# Binding contacts on a rubrerythrin diiron-binding domain

The target is the rubrerythrin diiron-binding domain-containing protein from Candidatus Micrarchaeota.

Target sequence: MFEEFFGSGSIDVARGIQIAINLEMESIKYYGEKSEEMESKEAAQLLRFIMKEEENHLKQLELLKERFSKKKWINAEKLGKPKGPELYKKDKPPAVREDSGDVAILLGAAKSEREAKEFYEKFAEKIKDEEGRRFFMRLAEFEQSHYELFDGILKASEVRVEGGDLL

Starting binder sequence: GLRQMARDLQALGARVDETGSREEFARFKRRLERFMRDAIEGSDDHHLRRAAYLLVFRFIELEEMLASQ

Predicted complex (target, then binder):
């Protein structure tokens, strides 16, 4: 694990792919765990929806890691397209109680999604191959859609998300 | 901790063209390796782990800048 990140060698598309894999794994674990802790059943269902999208991202990233050893990419269409904002067109975002633990969970999630989007955007910029750039830009689009879902709940609950810091 | 690591990395990046920056970079690399090990192996805090991985990406970006000089 650490040798992959700190070994000699130039850039590292391979290292960036591995970082992406680890970020998705941590997100999947977080959303799985927190969906069981949420007071709001509607917000818990949203976490599980997002977790399923992250599981597909992880699957495609693991396939990309294997294919990249042979200089092959994966088409962004394998990720699908973000559907997050469409979830709120028919139904209003659920609200959570301002004084519940749900707020802390949602604030952390929104910040994490913003940070993941920024990572994918910056990483995509370092990829010279157009198919690879589109793949990671599509991941950034997914993270933006997840941020908007969480932000929607927080706004419906009258809670404001502060702008993300890069560490 | 995490915040100090992030501040130190940002300060190191601001000095990337200065004499001695490669030695500072190597010391920071060893600190980051220890921080990563502690965060990933010693914590259940998913936010800390994610932040550690994002910090590694920022470090890799800086490493590339040094190599391009």
């Amino acid at each position: 694990m650490f040798e992959e990140f700190f070994g000699s060698g130039s850039i590292d598309v391979a290292r960036g792919i591995q970082i992406a894999i680890n970020l998705e794994m941590e997100s999947i674990k977080y959303y799985g765990e927190k969906s069981e802790e949420m007071e709001s059943k509607e917000a818990a269902q949203l976490l599980r929806f997002i977790m399923k999208e992250e599981e597909n991202h992880l699957k495609q990233l693991e396939l990309l890691k294997e294919r990249f050893s042979k200089k092959k990419w994966i088409n962004a269409e394998k990720l699908g397209k973000p559907k997050g904002p469409e979830l709120y067109k028919k139904d209003k975002p659920p609200a959570v109680r301002e004084d519940s633990g749900d707020v802390a969970i949602l604030l952390g999630a929104a910040k994490s999604e913003r940070e993941a989007k920024e990572f994918y955007e910056k990483f995509a910029e370092k990829i010279k191959d157009e198919e690879g750039r589109r793949f990671f830009m599509r991941l950034a689009e997914f993270e933006q859609s997840h941020y908007e879902l969480f932000d929607g709940i927080l706004k419906a609950s009258e809670v404001r998300v502060e702008g993300g810091d890069l560490l | 901790g995490l915040r100090q690591m992030a501040r130190d990395l940002q300060a190191l990046g601001a000095r990337v063209d200065e004499t001695g920056s490669r030695e500072e970079f190597a010391r920071f690399k060893r600190r980051l390796e220890r921080f990563m090990r502690d965060a990933i192996e010693g914590s259940d805090d998913h936010h800390l782990r994610r932040a550690a991985y994002l910090l590694v990406f920022r470090f890799i970006e800086l490493e590339e800048m040094l190599a391009s000089q």

All structures and all changes in binding described here were computed, not measured.

## Helix 3 facing Glu26 and Tyr30

The first candidate carried Arg49→Tyr/Ala51→Glu, both in binder helix 3. Arg49 packed on the target's Glu26 and formed a salt bridge with it, while Ala51 had no lasting contact. With Arg49→Tyr/Ala51→Glu in place, the target was predicted to be engaged less well than by the starting design, which remained the current lead. Tyr49 touched the target's Phe2 and Glu26, and Glu51 paired with Lys111 but sat near the like-charged Glu115. Loss of the Arg49–Glu26 charge pair may have contributed.

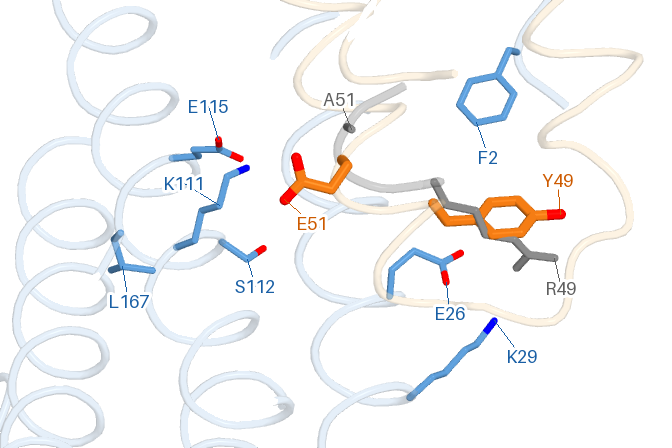
Close-up of Arg49→Tyr/Ala51→Glu near target residues Phe2, Glu26, Lys111 and Glu115, with the old side chains gray, the new ones orange and the target's residues blue. Only one of the repeated predictions is pictured each time, with dashes for its possible hydrogen bonds; only those that persist from model to model count as bonds in the text.

The next candidate combined Met36→Ile in helix 2 with Tyr53→Lys in helix 3. Met36 lay against the target's Phe2 and Phe6, and Tyr53 against its Phe5 and Asn22. The predicted effect of Met36→Ile/Tyr53→Lys on affinity was strongly detrimental, and the lead was kept. Neither new side chain could be placed reliably, so the contacts offer little explanation. Putting a charged lysine where an aromatic ring had met Phe5 is a plausible cause, though the two edits were not separated.

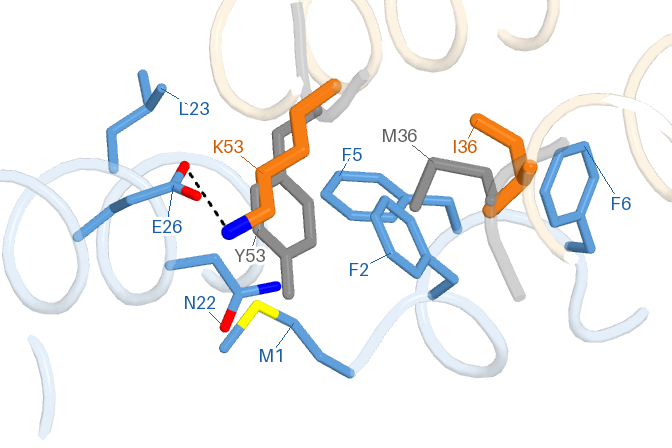
Close-up of Met36→Ile/Tyr53→Lys near target residues Phe2, Phe5, Phe6 and Asn22.

His47→Tyr/Glu64→Arg came next, again in helix 3. His47 hydrogen-bonded to the target's Tyr30 and Ser112 and packed on Tyr30 and Gly108. Glu64 touched Ile11 and formed a salt bridge with Lys126. When His47→Tyr/Glu64→Arg was introduced, the modelled complex with the target was weaker, and the current lead stood. Tyr47 still covered Tyr30 and Gly108 but made neither hydrogen bond, and Arg64 paired with Asp12 instead of Lys126. A tyrosine hydroxyl without a hydrogen bond to the target may have carried a cost.

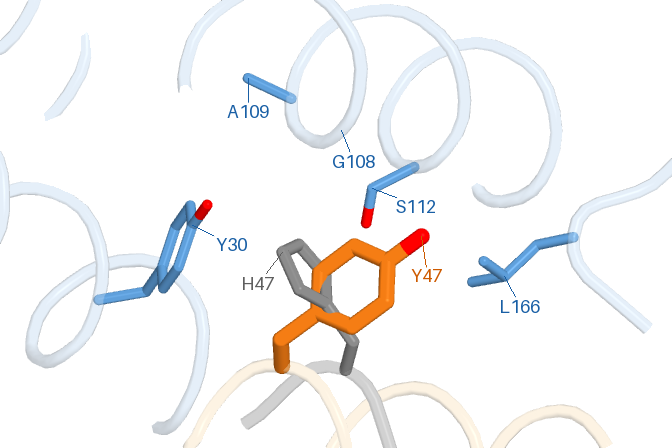
Close-up of His47→Tyr near target residues Tyr30, Gly108 and Ser112.

The following candidate carried Glu33→Gln in helix 2 and His46→Phe in helix 3. The binder's Glu33 packed on the target's Phe6. His46 hydrogen-bonded to the target's own Glu26 and Glu33 and packed on Lys29 and Tyr30. Glu33→Gln/His46→Phe was worth a look, because it was predicted to improve binding to the target, and both edits were carried forward into a new lead. Gln33 kept its contact with Phe6, while Phe46 gave up the hydrogen bonds and packed on Glu26, Ser27 and Tyr30. The added aromatic surface beside Tyr30 may have helped, but the pair was not tested apart.

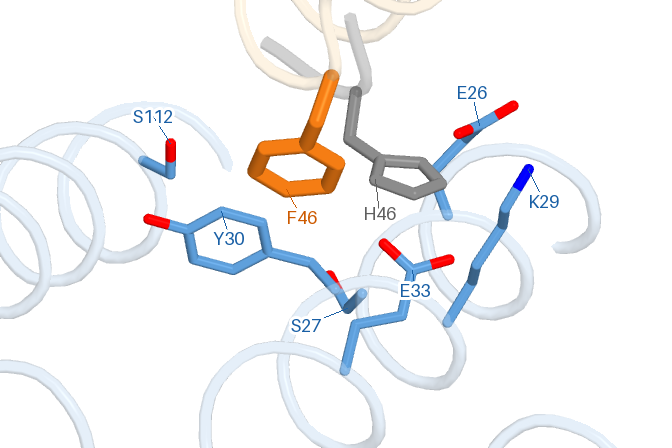
Close-up of His46→Phe near target residues Glu26, Ser27, Lys29, Tyr30 and Glu33.

## Helix 1 and helix 2 beside the helix 3 surface

Ala6→Val in helix 1 was joined with His47→Phe. Ala6 only grazed the target's Leu167, and His47 had the hydrogen bonds to Tyr30 and Ser112 already described. Here Ala6→Val/His47→Phe was examined, and binding to the target was predicted to be essentially unaffected by it, so the lead did not change. Val6 made firmer contact with Leu167. Phe47 stayed on Tyr30 and Gly108 without hydrogen bonds. Extra nonpolar contact may have offset the lost polar ones.

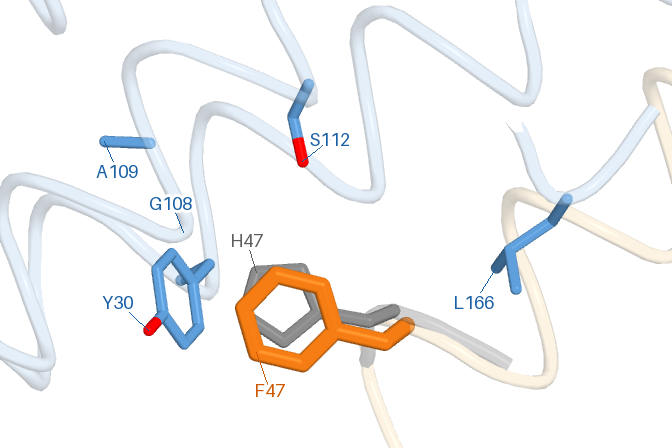
Close-up of His47→Phe near target residues Tyr30, Gly108 and Ser112.

Arg37→Ala/Arg49→Tyr changed one arginine in helix 2 and one in helix 3. Arg37 made fleeting contact with the target's Glu3, and Arg49 held its salt bridge with Glu26. With Arg37→Ala/Arg49→Tyr in place, the target was predicted to be engaged much worse than by the current lead, which was retained. Ala37 reached nothing, while Tyr49 packed on Met1, Phe2 and Glu26. The candidate had lost two positive charges near target acids, which is a likely reason for the drop, although the share of each is unknown.

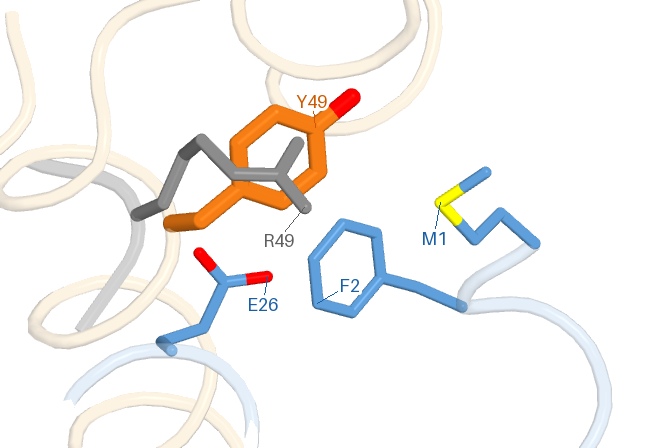
Close-up of Arg49→Tyr near target residues Met1, Phe2 and Glu26.

Two neighbors in helix 2 were edited in Gln33→Met/Met36→Phe. Gln33 packed on the target's Phe6 and Met36 on its Phe2. No meaningful effect on affinity was expected from Gln33→Met/Met36→Phe, and the lead stayed in place. Met33 touched Phe2 and Phe6, and Phe36 reached Phe2, Phe5 and Phe6. Elsewhere, binder Glu41 lost its contact with Phe2 and the hydrogen bond to that residue's backbone. These losses may have balanced the larger nonpolar contact.

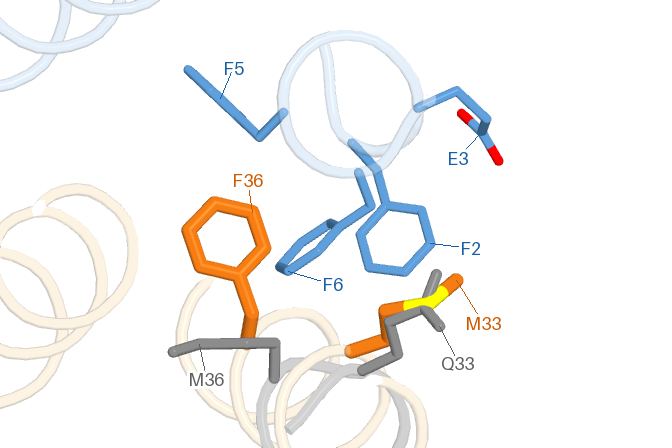
Close-up of Gln33→Met/Met36→Phe near target residues Phe2, Glu3, Phe5 and Phe6.

## Positions off the contact surface, and Tyr30

Leu12→Ile in helix 1 and Leu62→Val in helix 3 were tested together. Neither leucine had a lasting contact with the target. When Leu12→Ile/Leu62→Val was introduced, the complex with the target was predicted to be tighter, and both edits joined the current lead. The new side chains did not touch the target either, so the contacts do not explain the gain.

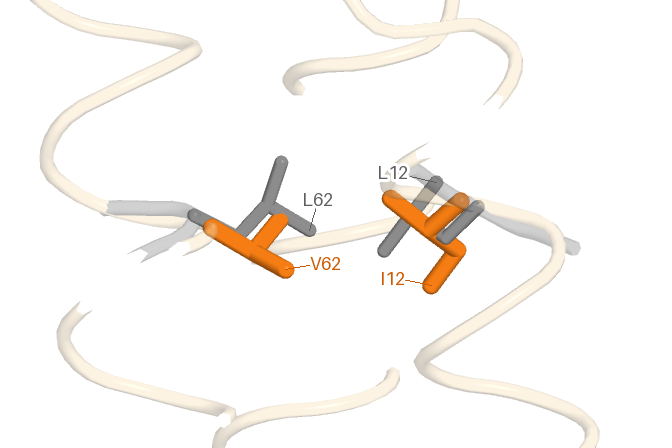
Close-up of Leu12→Ile/Leu62→Val, with no target residue close enough to be drawn.

Glu24→Arg in helix 2 was then paired with His47→Phe. Glu24 made no lasting contact, and His47 still hydrogen-bonded to the target's Tyr30 and Ser112. Glu24→Arg/His47→Phe was worth a look, because it was predicted to improve binding to the target, and both edits were carried forward. Arg24 also made no lasting contact. Phe47 packed on Tyr30 and Gly108, as it had in the earlier candidate with Val6. That candidate had shown no clear change, so the gain cannot be credited to Phe47 alone, though a nonpolar ring seems at least acceptable beside Tyr30.

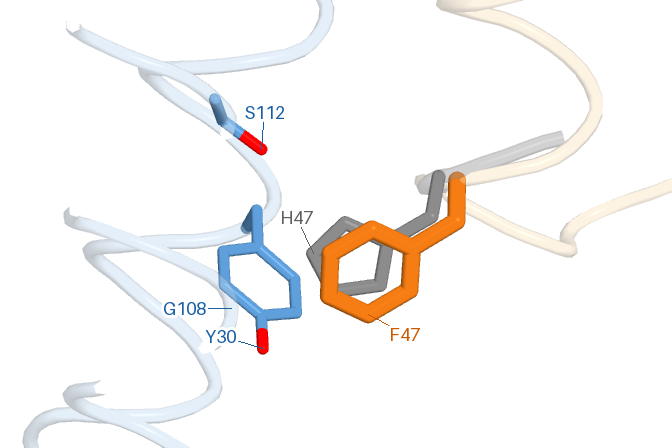
Close-up of His47→Phe near target residues Tyr30, Gly108 and Ser112.

## The Phe2 and Phe5 region and the helix 3 flank

Met36→Leu/Val56→Trp altered two residues near the target's N-terminal phenylalanines. Met36 touched Phe2, and Val56 packed on Phe2 and Phe5. Here Met36→Leu/Val56→Trp was examined, and binding to the target was predicted to be diminished by it, leaving the lead unchanged. Leu36 contacted Phe2 and Phe6. Trp56 spread over Phe2, Phe5, Phe6 and Ile19 and hydrogen-bonded to the backbone of Phe5. More contacts did not bring a better prediction. Tryptophan may simply be too bulky here, since Tyr53 lost its contact with Phe2.

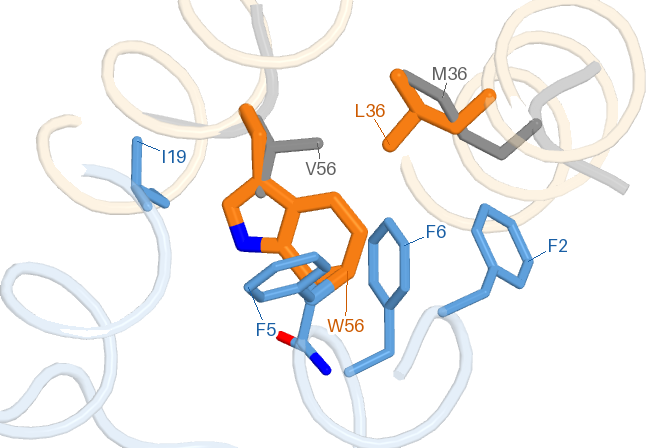
Close-up of Met36→Leu/Val56→Trp near target residues Phe2, Phe5, Phe6 and Ile19.

Phe46→Tyr/Arg58→Met placed both edits in helix 3. Phe46 packed on the target's Glu26, Ser27, Tyr30 and Ser112, and Arg58 on Leu167. With Phe46→Tyr/Arg58→Met in place, the target was predicted to be engaged about as well as by the current lead, which was kept. Tyr46 preserved all four contacts and added a hydrogen bond to Ser27, while Met58 lost touch with Leu167. The added polar contact may have been offset by losses elsewhere.

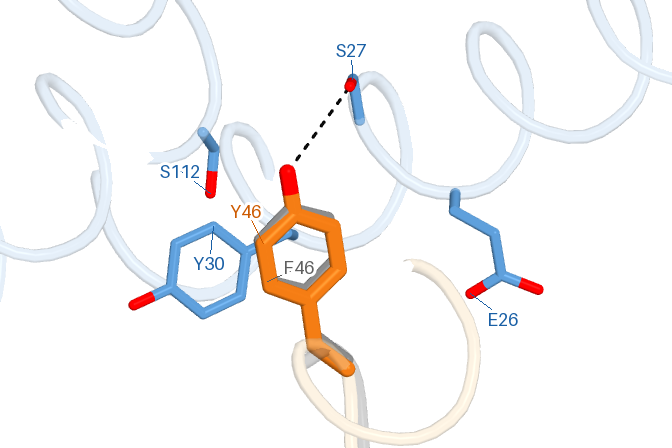
Close-up of Phe46→Tyr near target residues Glu26, Ser27, Tyr30 and Ser112.

Ala51→Gly/Leu54→Val trimmed two helix 3 side chains. Ala51 packed on the target's Leu166 and Leu167, and Leu54 on Leu23 and Phe119. The predicted effect of Ala51→Gly/Leu54→Val on affinity was detrimental, and the lead held. Gly51 just grazed Leu167, and Val54 contacted Leu167 but no longer Leu23 or Phe119. The smaller side chains probably covered less of this nonpolar surface.

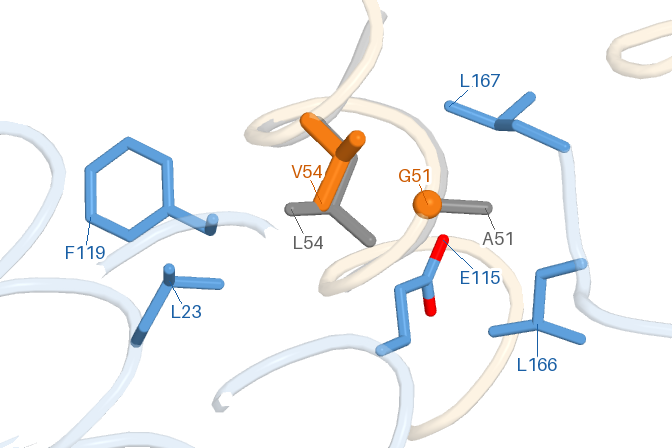
Close-up of Ala51→Gly/Leu54→Val near target residues Leu23, Phe119, Leu166 and Leu167.

## Ser112, Tyr30 and the Arg15 edge

Met5→Leu in helix 1 accompanied Arg50→Gln in helix 3. Met5 had no lasting contact. Arg50 packed on the target's Ser112, hydrogen-bonded to its side chain and backbone, and formed a salt bridge with Glu115. When Met5→Leu/Arg50→Gln was introduced, the complex with the target was predicted to be tighter, and both edits entered the lead. Leu5 remained out of contact. Gln50 kept the packing and the hydrogen bond to the backbone of Ser112 but lost the salt bridge. The contacts, fewer than before, do not account for the improvement.

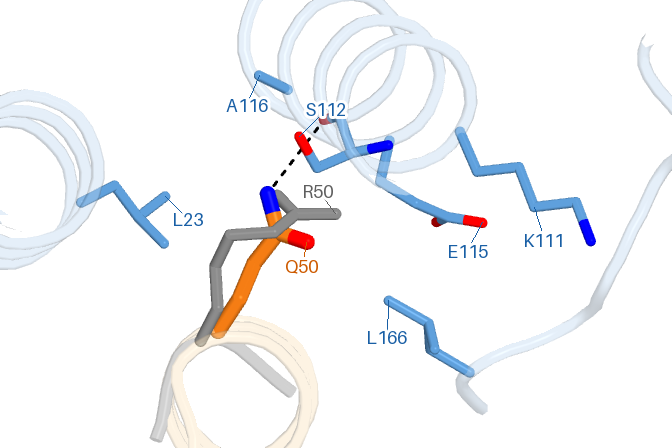
Close-up of Arg50→Gln near target residues Ser112 and Glu115.

Phe47→Leu/Arg58→Pro followed, also in helix 3. Phe47 packed on the target's Tyr30 and Gly108, and Arg58 made slight contact with Leu167. Phe47→Leu/Arg58→Pro was worth a look, because it was predicted to impair binding to the target severely; the lead was retained. Leu47 still touched Tyr30 and Gly108, while Pro58 touched nothing. Proline generally disrupts a helix, so Pro58 is a likely culprit, but the loss of the aromatic ring at 47 cannot be excluded.

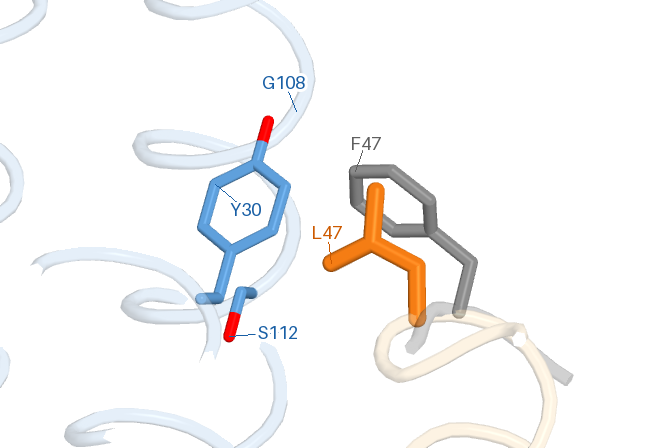
Close-up of Phe47→Leu near target residues Tyr30, Gly108 and Ser112.

Glu41→Val in the binder loop was tested with Glu63→Trp in helix 3. Glu41 packed on the target's Met1 and Phe2 and hydrogen-bonded to the backbone of Phe2. Glu63 formed a salt bridge with Arg15. Here Glu41→Val/Glu63→Trp was examined, and binding to the target was predicted to be diminished by it, so neither edit was kept. Val41 touched only Phe2. Trp63 packed across Phe6, Gly7, Ser8, Gly9 and Ile11. That broad contact may not have repaid the lost charge pair with Arg15.

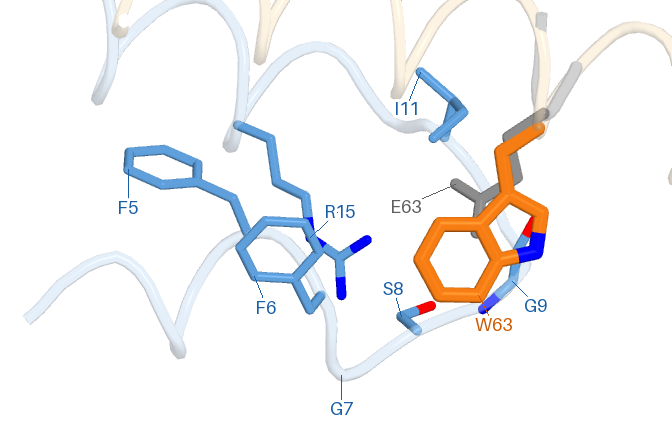
Close-up of Glu63→Trp near target residues Phe6, Gly7, Ser8, Gly9, Ile11 and Arg15.

## The Phe119 and Phe123 surface and the Met1 end

Arg37→His/Phe57→Trp spanned helices 2 and 3. Arg37 formed a salt bridge with the target's Glu3, and Phe57 packed on Ile19, Phe119, Lys122, Phe123 and Lys126. With Arg37→His/Phe57→Trp in place, the target was predicted to be engaged about as well as by the current lead, which did not change. His37 made no lasting contact. Trp57 touched Asp12, Gly16, Phe119, Phe123 and Lys126. Either large aromatic ring may serve against the two phenylalanines.

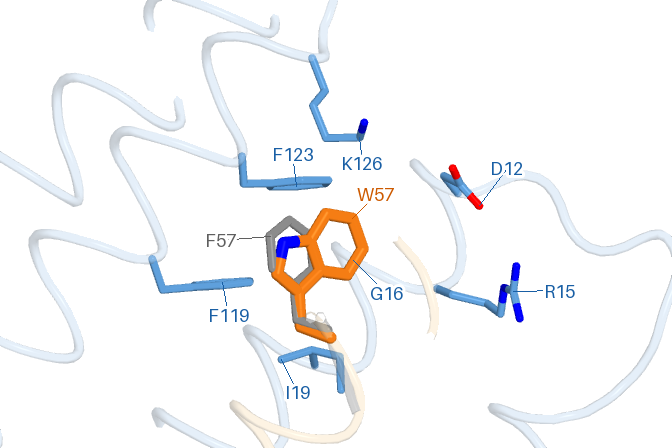
Close-up of Phe57→Trp near target residues Asp12, Gly16, Ile19, Phe119, Phe123 and Lys126.

Arg3→His in helix 1 was combined with Glu41→Arg in the loop. Arg3 had no lasting contact, and Glu41 held Met1 and Phe2 of the target as before. No clear effect on affinity was expected from Arg3→His/Glu41→Arg, and the lead remained as it was. His3 stayed out of contact, and Arg41 packed only on Met1. This loop position may tolerate a change of charge.

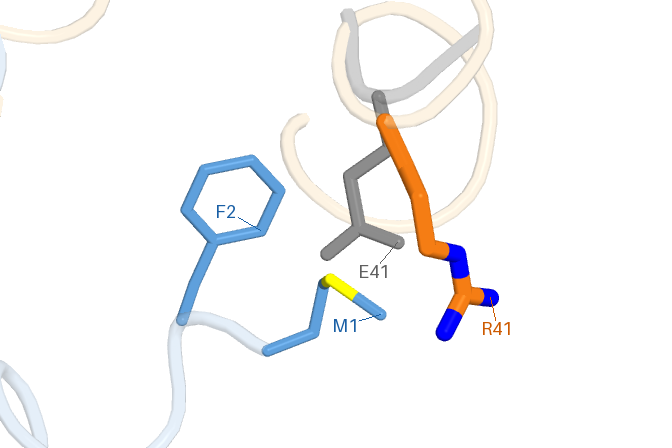
Close-up of Glu41→Arg near target residues Met1 and Phe2.

The best design overall was therefore the candidate that introduced Met5→Leu/Arg50→Gln on top of the edits already carried forward. It was predicted to bind far better than the starting design.

Final binder sequence: GLRQLARDLQAIGARVDETGSRERFARFKRRLQRFMRDAIEGSDDFFLRQAAYLLVFRFIEVEEMLASQ

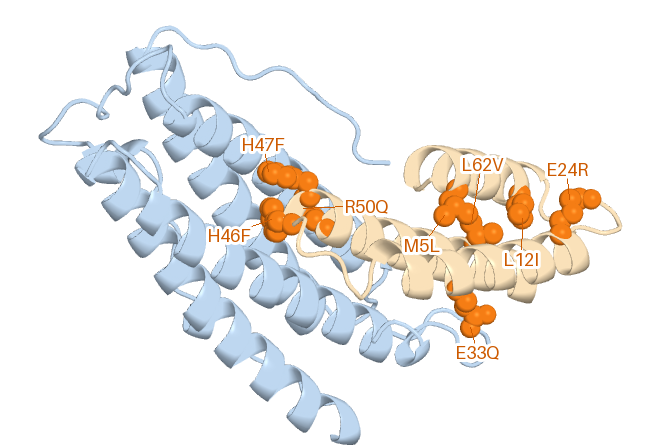
The whole final complex, with the target in pale blue, the binder in pale orange and the side chains that differ from the start as orange spheres.

## What this target wants from a binder

The predictions favor a binder whose helix 3 carries most of the interface, with helix 2 covering the target's Phe2 and Phe6. Beside Tyr30, they favor an aromatic residue at 46, where phenylalanine and tyrosine fared alike, and phenylalanine at 47, although each was tested only alongside other edits. Arginine at 49 appears valuable opposite Glu26, since both candidates that replaced it with tyrosine were predicted to be weaker. At 50, glutamine suits Ser112, for reasons the contacts leave open.

A large aromatic side chain is favored at 57, against Phe119 and Phe123, and the modelled contacts support tyrosine at 53, near Phe2 and Phe5. Alanine at 51 and leucine at 54 seem better than smaller side chains. At 56, valine looks safer than tryptophan, and at 63, glutamate can pair with Arg15. Positions 33, 37 and 41 seem more tolerant, though not of every combination.

The predictions advise against a lysine at 53, a proline at 58 and the loss of arginine at 49. Because edits were made in pairs, each of these cautions remains provisional. Contact counting alone is also a poor guide: broad new tryptophan contacts at 56 and 63 accompanied weaker predictions, while some gains came with no new contact at all.